Substitutions in a nanobody directed at a Pedobacter protein

A loop proline, wedged between an isoleucine and a phenylalanine, distinguishes the otherwise largely helical site considered here. The target was a Pedobacter protein containing an RNA polymerase alpha subunit C-terminal domain, possibly represented by a single domain, and the binder was a nanobody. All structures and binding effects described below were computed, and none was measured.

Target sequence: MRKITYNEYLEALEKVNIFHRQVQRELAEAGVSVKKYENNTADGNLISLLQKRGSKRMLYAITSFLQSESIYNKIPFLSIEEVSIAFFVGKYTLNQLKSIRNLGPSSLLLLNKILLDAGYGLSLK

Starting nanobody: EVQLVESGGGLVQAGGSLRLSCAASGFTVGRYDMYWYRQAPGKEREWVAAITSNGKTYYADSVKGRFTISRDNSKNTVYLQMNSLKPEDTAVYYCNVILGEPYEPAENYWGQGTQVTVSS

Folding the sequences together gives this model.
């Protein structure tokens, strides 16, 4: 049985995410309206989404990471509950997220799935 | 095409003031969170201030009370009023926005930056 590497796994995740973007682009070209979200609403909040759909382990890893990013002035601080999904997906890539302490492959897969189900695709690089 | 163009930087004495402008095109400023970052020579880019789509403002501890972020939606422009400037505020200042919708790539846009130099 052929084994795949963690990098091959992340490449596969990116292809899944890209396919969703291709479908959305094709729908737009055919004149189908795409839903737009209001920026930074409670429903667009990353932490609220992860609380609802994620695991305790993933939530702890992501909140600890974001708190560290805030301490080092990498992101706006005050409440990590105000980090939008769009901000998170635009700021961080799969390669960066794989390095988050206590965010192992199964937690990253769950995170990617949760974001994808919400309509957001993480990029590899 | 999305563009962010910063202006208003310059040389100023410690204790002085500057107002930076970020003229945006290709999107509506009031619909998205907007950010100011800065980068001093040899340092990592750090966040300075944010204004959310609903008008809430946030500041890094190092600038709180001295800097004010604001926007003028009619001019599609975000501002950073910088008062009581210190030599440690010397940096290139960047305007930033992340545009993202479900089923579309999130796009992270930066301006070219404007230099602020504070002499002692």
């Amino acid at each position: 049985m052929r084994k795949i590497t963690y990098n091959e796994y992340l490449e596969a995740l990116e292809k899944v995410n890209i396919f969703h973007r291709q479908v959305q682009r094709e729908l737009a070209e055919a004149g189908v309206s795409v839903k737009k979200y209001e920026n930074n609403t409670a429903d667009g909040n990353l932490i609220s989404l992860l609380q609802k759909r994620g695991s305790k382990r993933m939530l702890y890893a992501i909140t600890s990471f974001l708190q560290s990013e805030s301490i080092y002035n990498k992101i706006p601080f005050l409440s990590i509950e105000e980090v939008s999904i769009a901000f998170f997906v635009g700021k961080y890539t799969l390669n960066q997220l794989k390095s988050i302490r206590n965010l192992g492959p199964s937690s990253l897969l769950l995170l990617n799935k949760i974001l994808l189900d919400a309509g957001y695709g993480l990029s590899l690089k | 095409e999305v563009q962010l163009v910063e202006s208003g930087g310059g040389l100023v004495q410690a204790g002085g003031s500057l107002r930076l402008s970020c003229a945006a095109s290709g999107f509506t400023v009031g619909r998205y969170d907007m950010y100011w970052y800065r980068q001093a020579p040899g340092k990592e880019r750090e966040w300075v201030a944010a204004i959310t789509s609903n008008g809430k403002t946030y500041y890094a501890d190092s600038v709180k009370g001295r800097f004010t972020i604001s926007r003028d939606n009619s001019k599609n422009t975000v501002y950073l009023q910088m008062n009581s400037l210190k030599p440690e505020d010397t940096a290139v200042y960047y305007c930033n926005v992340i545009l993202g919708e479900p089923y579309e790539p999130a796009e992270n846009y930066w301006g070219q930056g404007t230099q602020v130099t504070v002499s002692s």

Numbering runs sequentially along each chain and follows no antibody scheme. Each trial altered the incumbent, the best design at that point, and was compared with it. The starting nanobody could not be placed reliably on the target.

1. E101L exchanged a CDR3 glutamate, whose contacts were unknown, for leucine. The variant underperformed in silico and was discarded. Trading a charge for a hydrophobic side chain left the binding mode unresolved.

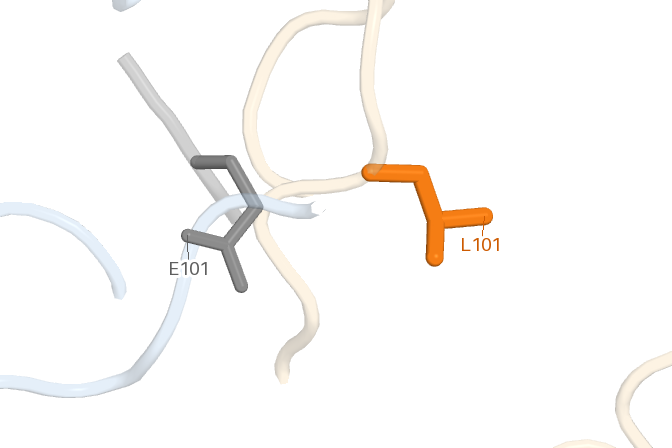
E101L, with the old binder superposed on the new pose and no target residue near enough to draw; close-ups show old side chains in gray, new ones in orange and target residues in blue. These views use one predicted model apiece and draw its polar contacts as dashes; the description keeps to bonds found in a majority of the models.

2. Y35H put a smaller, more polar ring at a CDR1 position with no assignable partner. This was predicted to be deleterious. The histidine variant also lacked a dependable placement, so contacts offered no explanation.

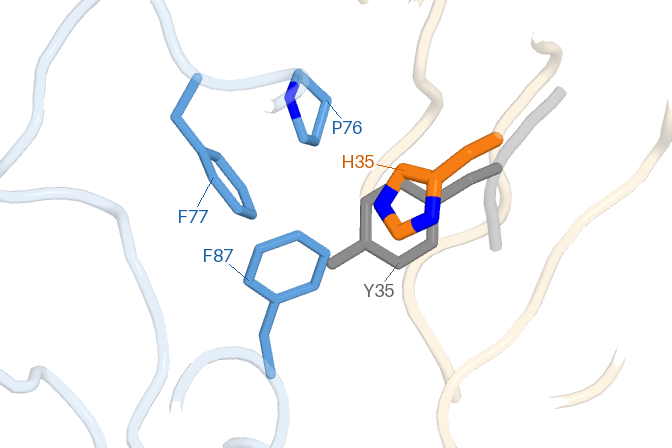
Y35H with target residues P76, F77 and F87.

3. G100R added a long, positive side chain to a CDR3 glycine whose surroundings were uncertain. The modelled interaction got weaker. With neither design convincingly docked, the effects of bulk, charge and lost flexibility could not be distinguished.

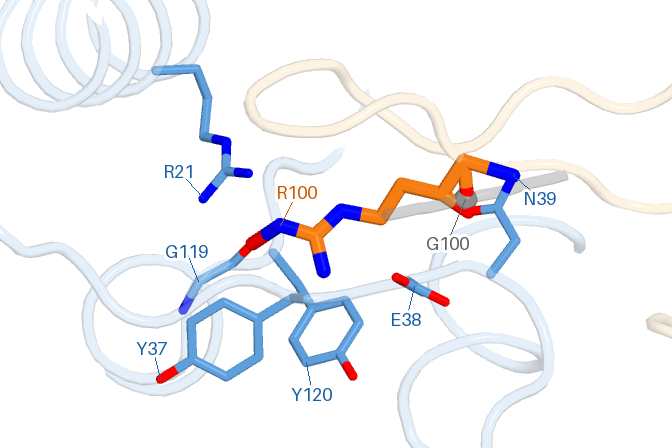
G100R with target residues R21, Y37, E38, N39, G119 and Y120, the old binder superposed on the new pose.

4. S53L/Y103H altered a CDR2 serine and a CDR3 tyrosine, neither with established contacts. The pair underperformed in silico. No trustworthy complex emerged, and neither substitution could be singled out.

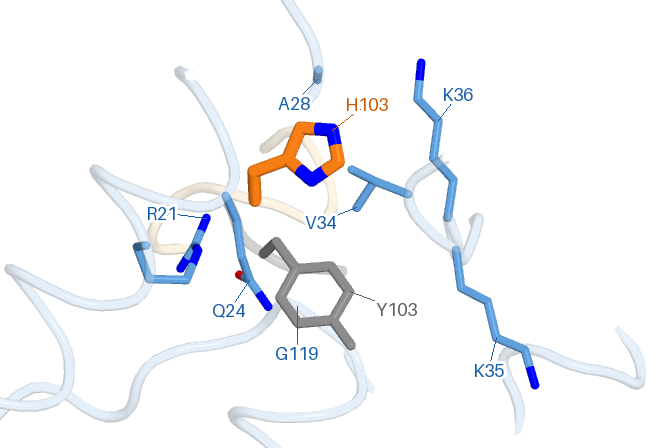
Y103H with target residues R21, Q24, A28, V34, K35, K36 and G119.

5. R31D reversed the charge of a CDR1 residue with no known partner. The reversal was predicted to be deleterious. The orientation was still undetermined, and the starting design remained the incumbent.

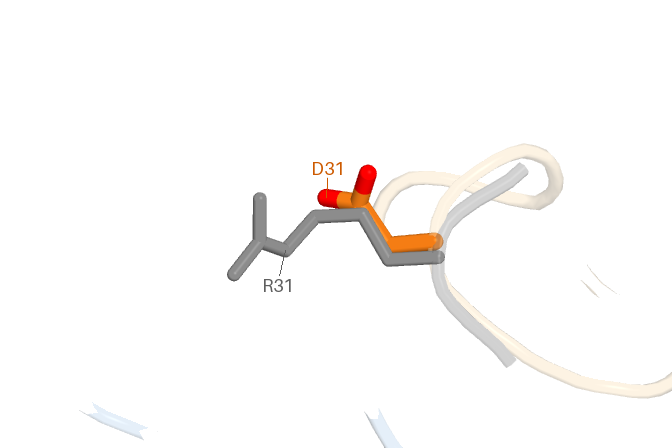
R31D, with no target residue near enough to draw.

6. A50S/Y58R changed two CDR2 residues that had no reliable contacts. The modelled interaction became much stronger, and the variant took over as incumbent. In the now well-defined complex, binder S50 grazed target P76, while binder R58 formed a salt bridge with target E82. Charge pairing was a plausible contributor, but so were the added hydroxyl and the removal of the tyrosine ring.

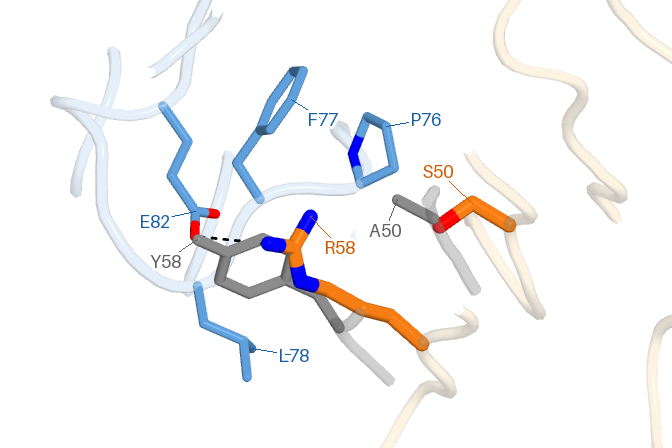
A50S/Y58R with target residues P76, F77, L78 and E82.

7. R58G removed the side chain that paired with target E82. The change was predicted to be neutral, and R58 was kept. Glycine made no persistent contact, so the salt bridge appeared dispensable in this background. The preceding gain may therefore have owed more to losing the tyrosine or acquiring the serine.

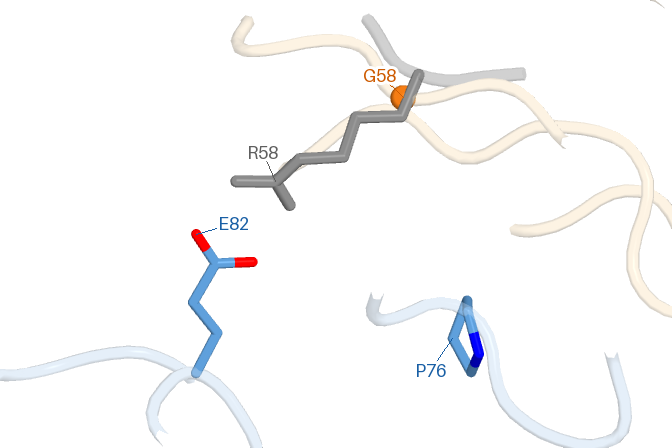
R58G with target residues P76 and E82.

8. Y35T/Y103R replaced two binder tyrosines. Y35 had rested against target P76 and F87, while Y103 lay against target Q24, V34 and G119 and shared a main-chain hydrogen bond with G119. The modelled interaction was essentially unchanged, and the incumbent stayed. T35 retained P76 but not F87; R103 met Q24 and Y37 and preserved the hydrogen bond. A bond between backbones needs no particular side chain, which may explain some of the tolerance.

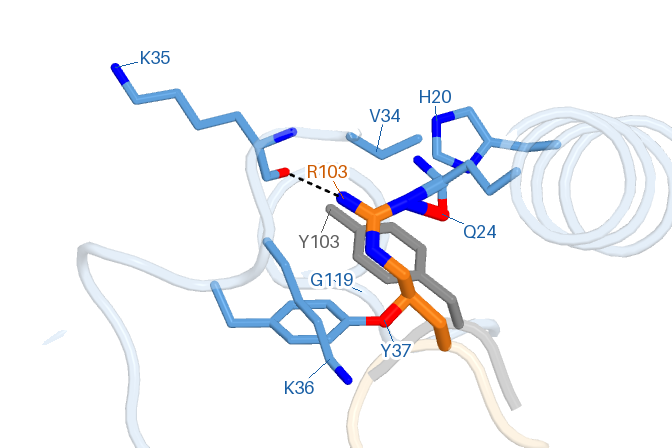
Y103R with target residues H20, Q24, V34, K35, K36, Y37 and G119.

9. Y35L/P105F replaced the tyrosine lying on target P76 and F87, along with a CDR3 proline that only brushed target R21 and R25. The combination was predicted to be strongly deleterious and was dropped. The nanobody no longer had a credible placement. Leucine may have fitted poorly, or the loss of proline may have loosened the loop, but the two causes could not be separated.

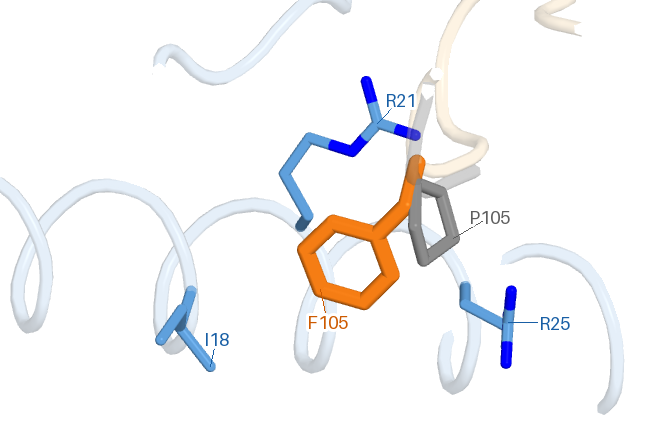
P105F with target residues I18, R21 and R25.

10. P102R lengthened and charged a CDR3 residue that had leaned on target Y37. It outperformed the incumbent in silico by a wide margin and replaced it. The arginine hydrogen-bonded to the backbones of target Y37 and A118 and lay against Y37 and Y120. Elsewhere, binder W47 gained contact with target N73, and binder Y103 with target A28. Arginine probably suited this spot because it can both lie along aromatic rings and donate hydrogen bonds to backbone carbonyls, whereas proline has no donor.

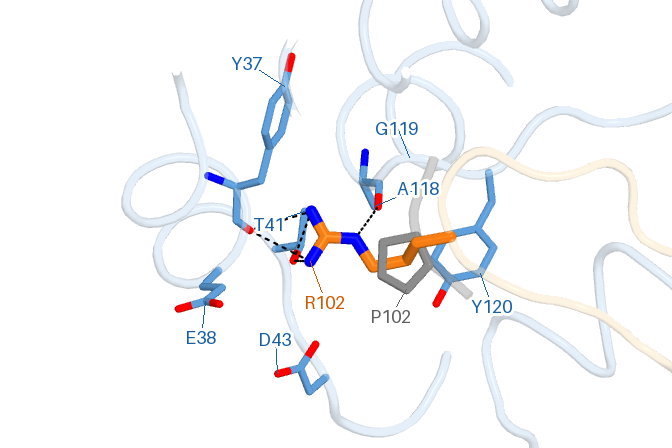
P102R with target residues Y37, E38, T41, D43, A118, G119 and Y120.

11. S50A/N54S altered two CDR2 residues, of which S50 skimmed target P76 and N54 had no lasting partner. The predicted effect was neutral, so neither substitution was adopted. A50 still skimmed P76, and S54 stayed unengaged. Binder R58 gained a hydrogen bond to the P76 backbone and contact with target F77, while binder W47 and R102 lost their packing against target N73 and Y37, respectively. The serine hydroxyl seemed to matter little at this stage.

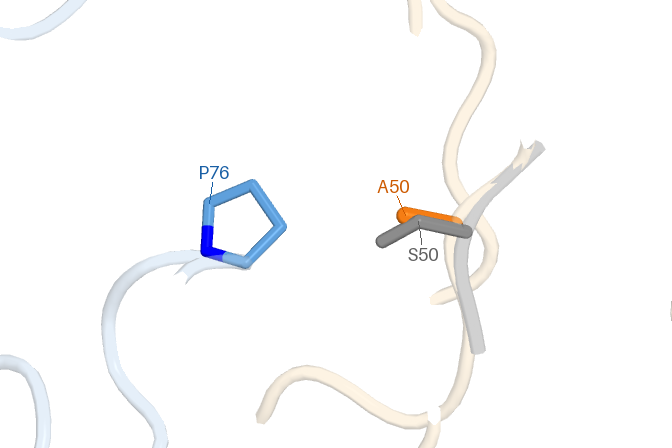
S50A with target residue P76.

12. R58Y/E107K restored the original tyrosine in place of the arginine paired with target E82, and reversed the charge of a CDR3 glutamate that had no regular contact. The modelled interaction got much weaker, and the incumbent was retained. Neither new residue engaged the target consistently, and binder W47 lost its packing against target N73. Since glycine had been tolerated at position 58, the missing salt bridge was an unlikely sole cause. The tyrosine ring may have been obstructive, although K107 could also have been responsible.

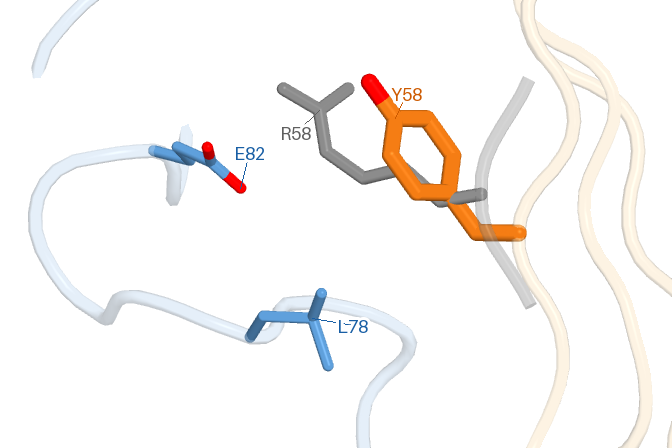
R58Y with target residues L78 and E82.

13. T52Y/G100S enlarged a CDR2 threonine with no stable contact and a CDR3 glycine at the edge of target A86. The pair was predicted to be beneficial and became the incumbent. Y52 hydrogen-bonded to the target backbone at P76 and lay against F77, while S100 pressed against A86 and bonded to its backbone. Binder W47 also reached F77, and binder S50 gained a hydrogen bond to the P76 backbone. Both new residues apparently combined close fit with a useful hydroxyl, though their separate contributions were unknown.

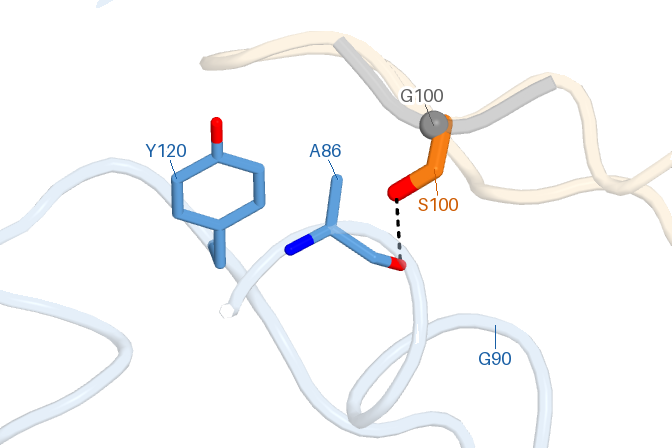
G100S with target residues A86, G90 and Y120.

14. S50A/I98H removed the hydroxyl now bonded to the backbone of target P76 and replaced a CDR3 isoleucine seated on target F87, G90 and K91. The variant underperformed severely in silico and was set aside. The nanobody shifted: A50 had no consistent contact, and H98 kept F87 and K91 but lost G90. Binder W47 left target F77, while binder Y32 met target Y37. A flat, polar histidine may have fitted the helix less well than isoleucine. Yet S50 had gained its hydrogen bond since alanine was last tolerated there, so either substitution could have mattered.

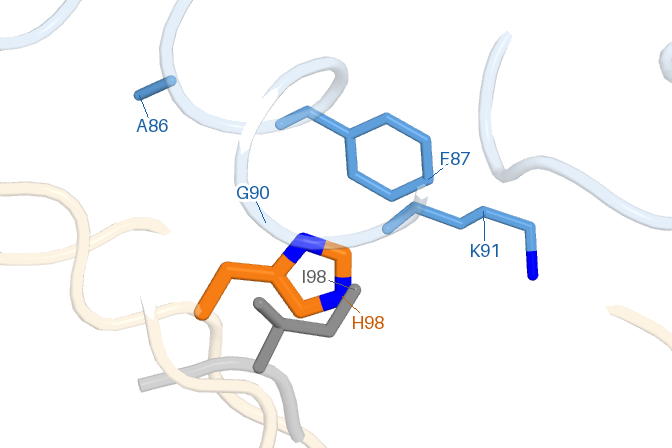
I98H with target residues A86, F87, G90 and K91.

15. Y35A/A106I truncated the tyrosine covering target P76 and F87 and enlarged a CDR3 alanine adjoining target V89. The modelled interaction weakened, and the incumbent stood. A35 only grazed P76, whereas I106 touched both V89 and Y120. Binder Y52 gained a hydrogen bond to target E82, but binder I98 lost target K91, and binder S100 lost its bond to A86. Binder E104 also came near the like charge of target E29. Reduced packing at position 35 or crowding at 106 may have unsettled CDR3.

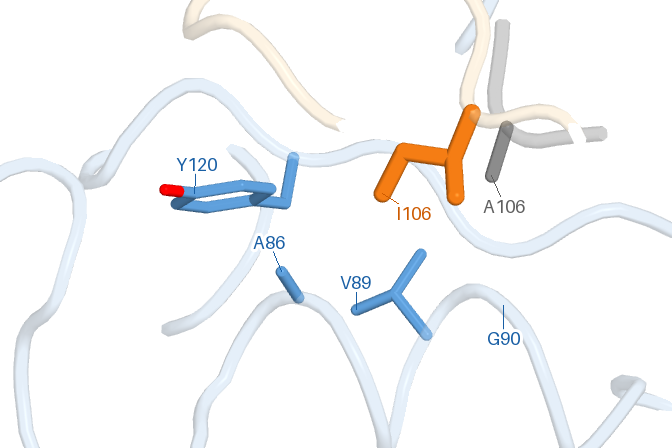
A106I with target residues A86, V89, G90 and Y120.

16. P105Y put an aromatic residue in place of the proline in marginal contact with target R21. It performed about as well as the incumbent in silico and was not adopted. Y105 lay against target I18 and R21, but binder R102 lost its packing on target G119, so the changes may have offset each other. This tolerance cast suspicion on Y35L in trial 9, although both the ring and the background differed.

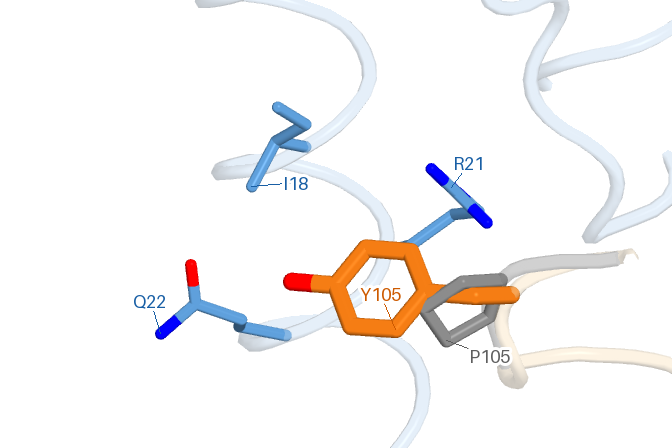
P105Y with target residues I18, R21 and Q22.

The best design was that of trial 13, carrying A50S/T52Y/Y58R/G100S/P102R. It far outperformed the starting nanobody in silico, and its interface was predicted with confidence.

Final nanobody: EVQLVESGGGLVQAGGSLRLSCAASGFTVGRYDMYWYRQAPGKEREWVASIYSNGKTRYADSVKGRFTISRDNSKNTVYLQMNSLKPEDTAVYYCNVILSERYEPAENYWGQGTQVTVSS

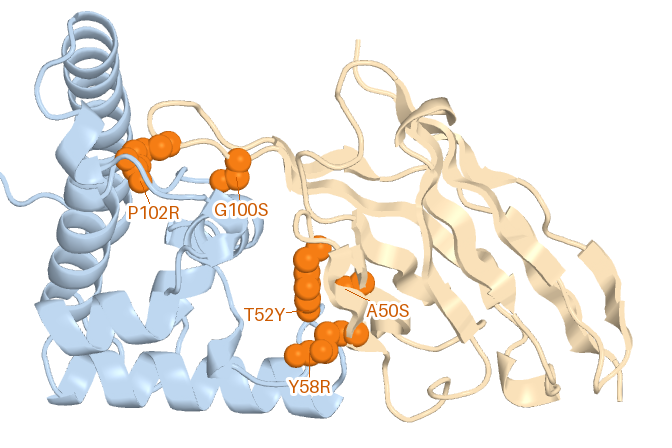
The final complex, with the target in pale blue, the binder in pale orange and side chains that differ from the start as orange spheres.

Taken together, the predictions favored a binder that covered the target's N73–L78 loop and satisfied exposed backbone groups. Framework W47 spread across that loop, and framework E44 paired with target K74, although neither binder position was varied. Hydroxyls at binder S50 and Y52 bonded to the P76 backbone, with the Y52 ring against F77. Binder Y35 spanned target P76 and F87, and R58 paired with target E82, though threonine and glycine, respectively, were tolerated in an earlier background.

In CDR3, the clearest predicted preference was for arginine at 102, a long hydrogen-bond donor reaching the target's A118 backbone beside Y37 and Y120. The favored design also placed hydrophobic I98 on target F87, G90 and K91, small polar S100 on A86, and compact A106 on V89. Binder Y103 bonded through its backbone to target G119, and acidic E104 paired with target R25.

The predictions argued against E101L, Y35H, G100R and R31D, though only in the poorly placed starting design. They also disfavored tyrosine at 58, histidine at 98, and leucine or alanine at 35, but each was tested alongside another substitution, so these cautions remained provisional.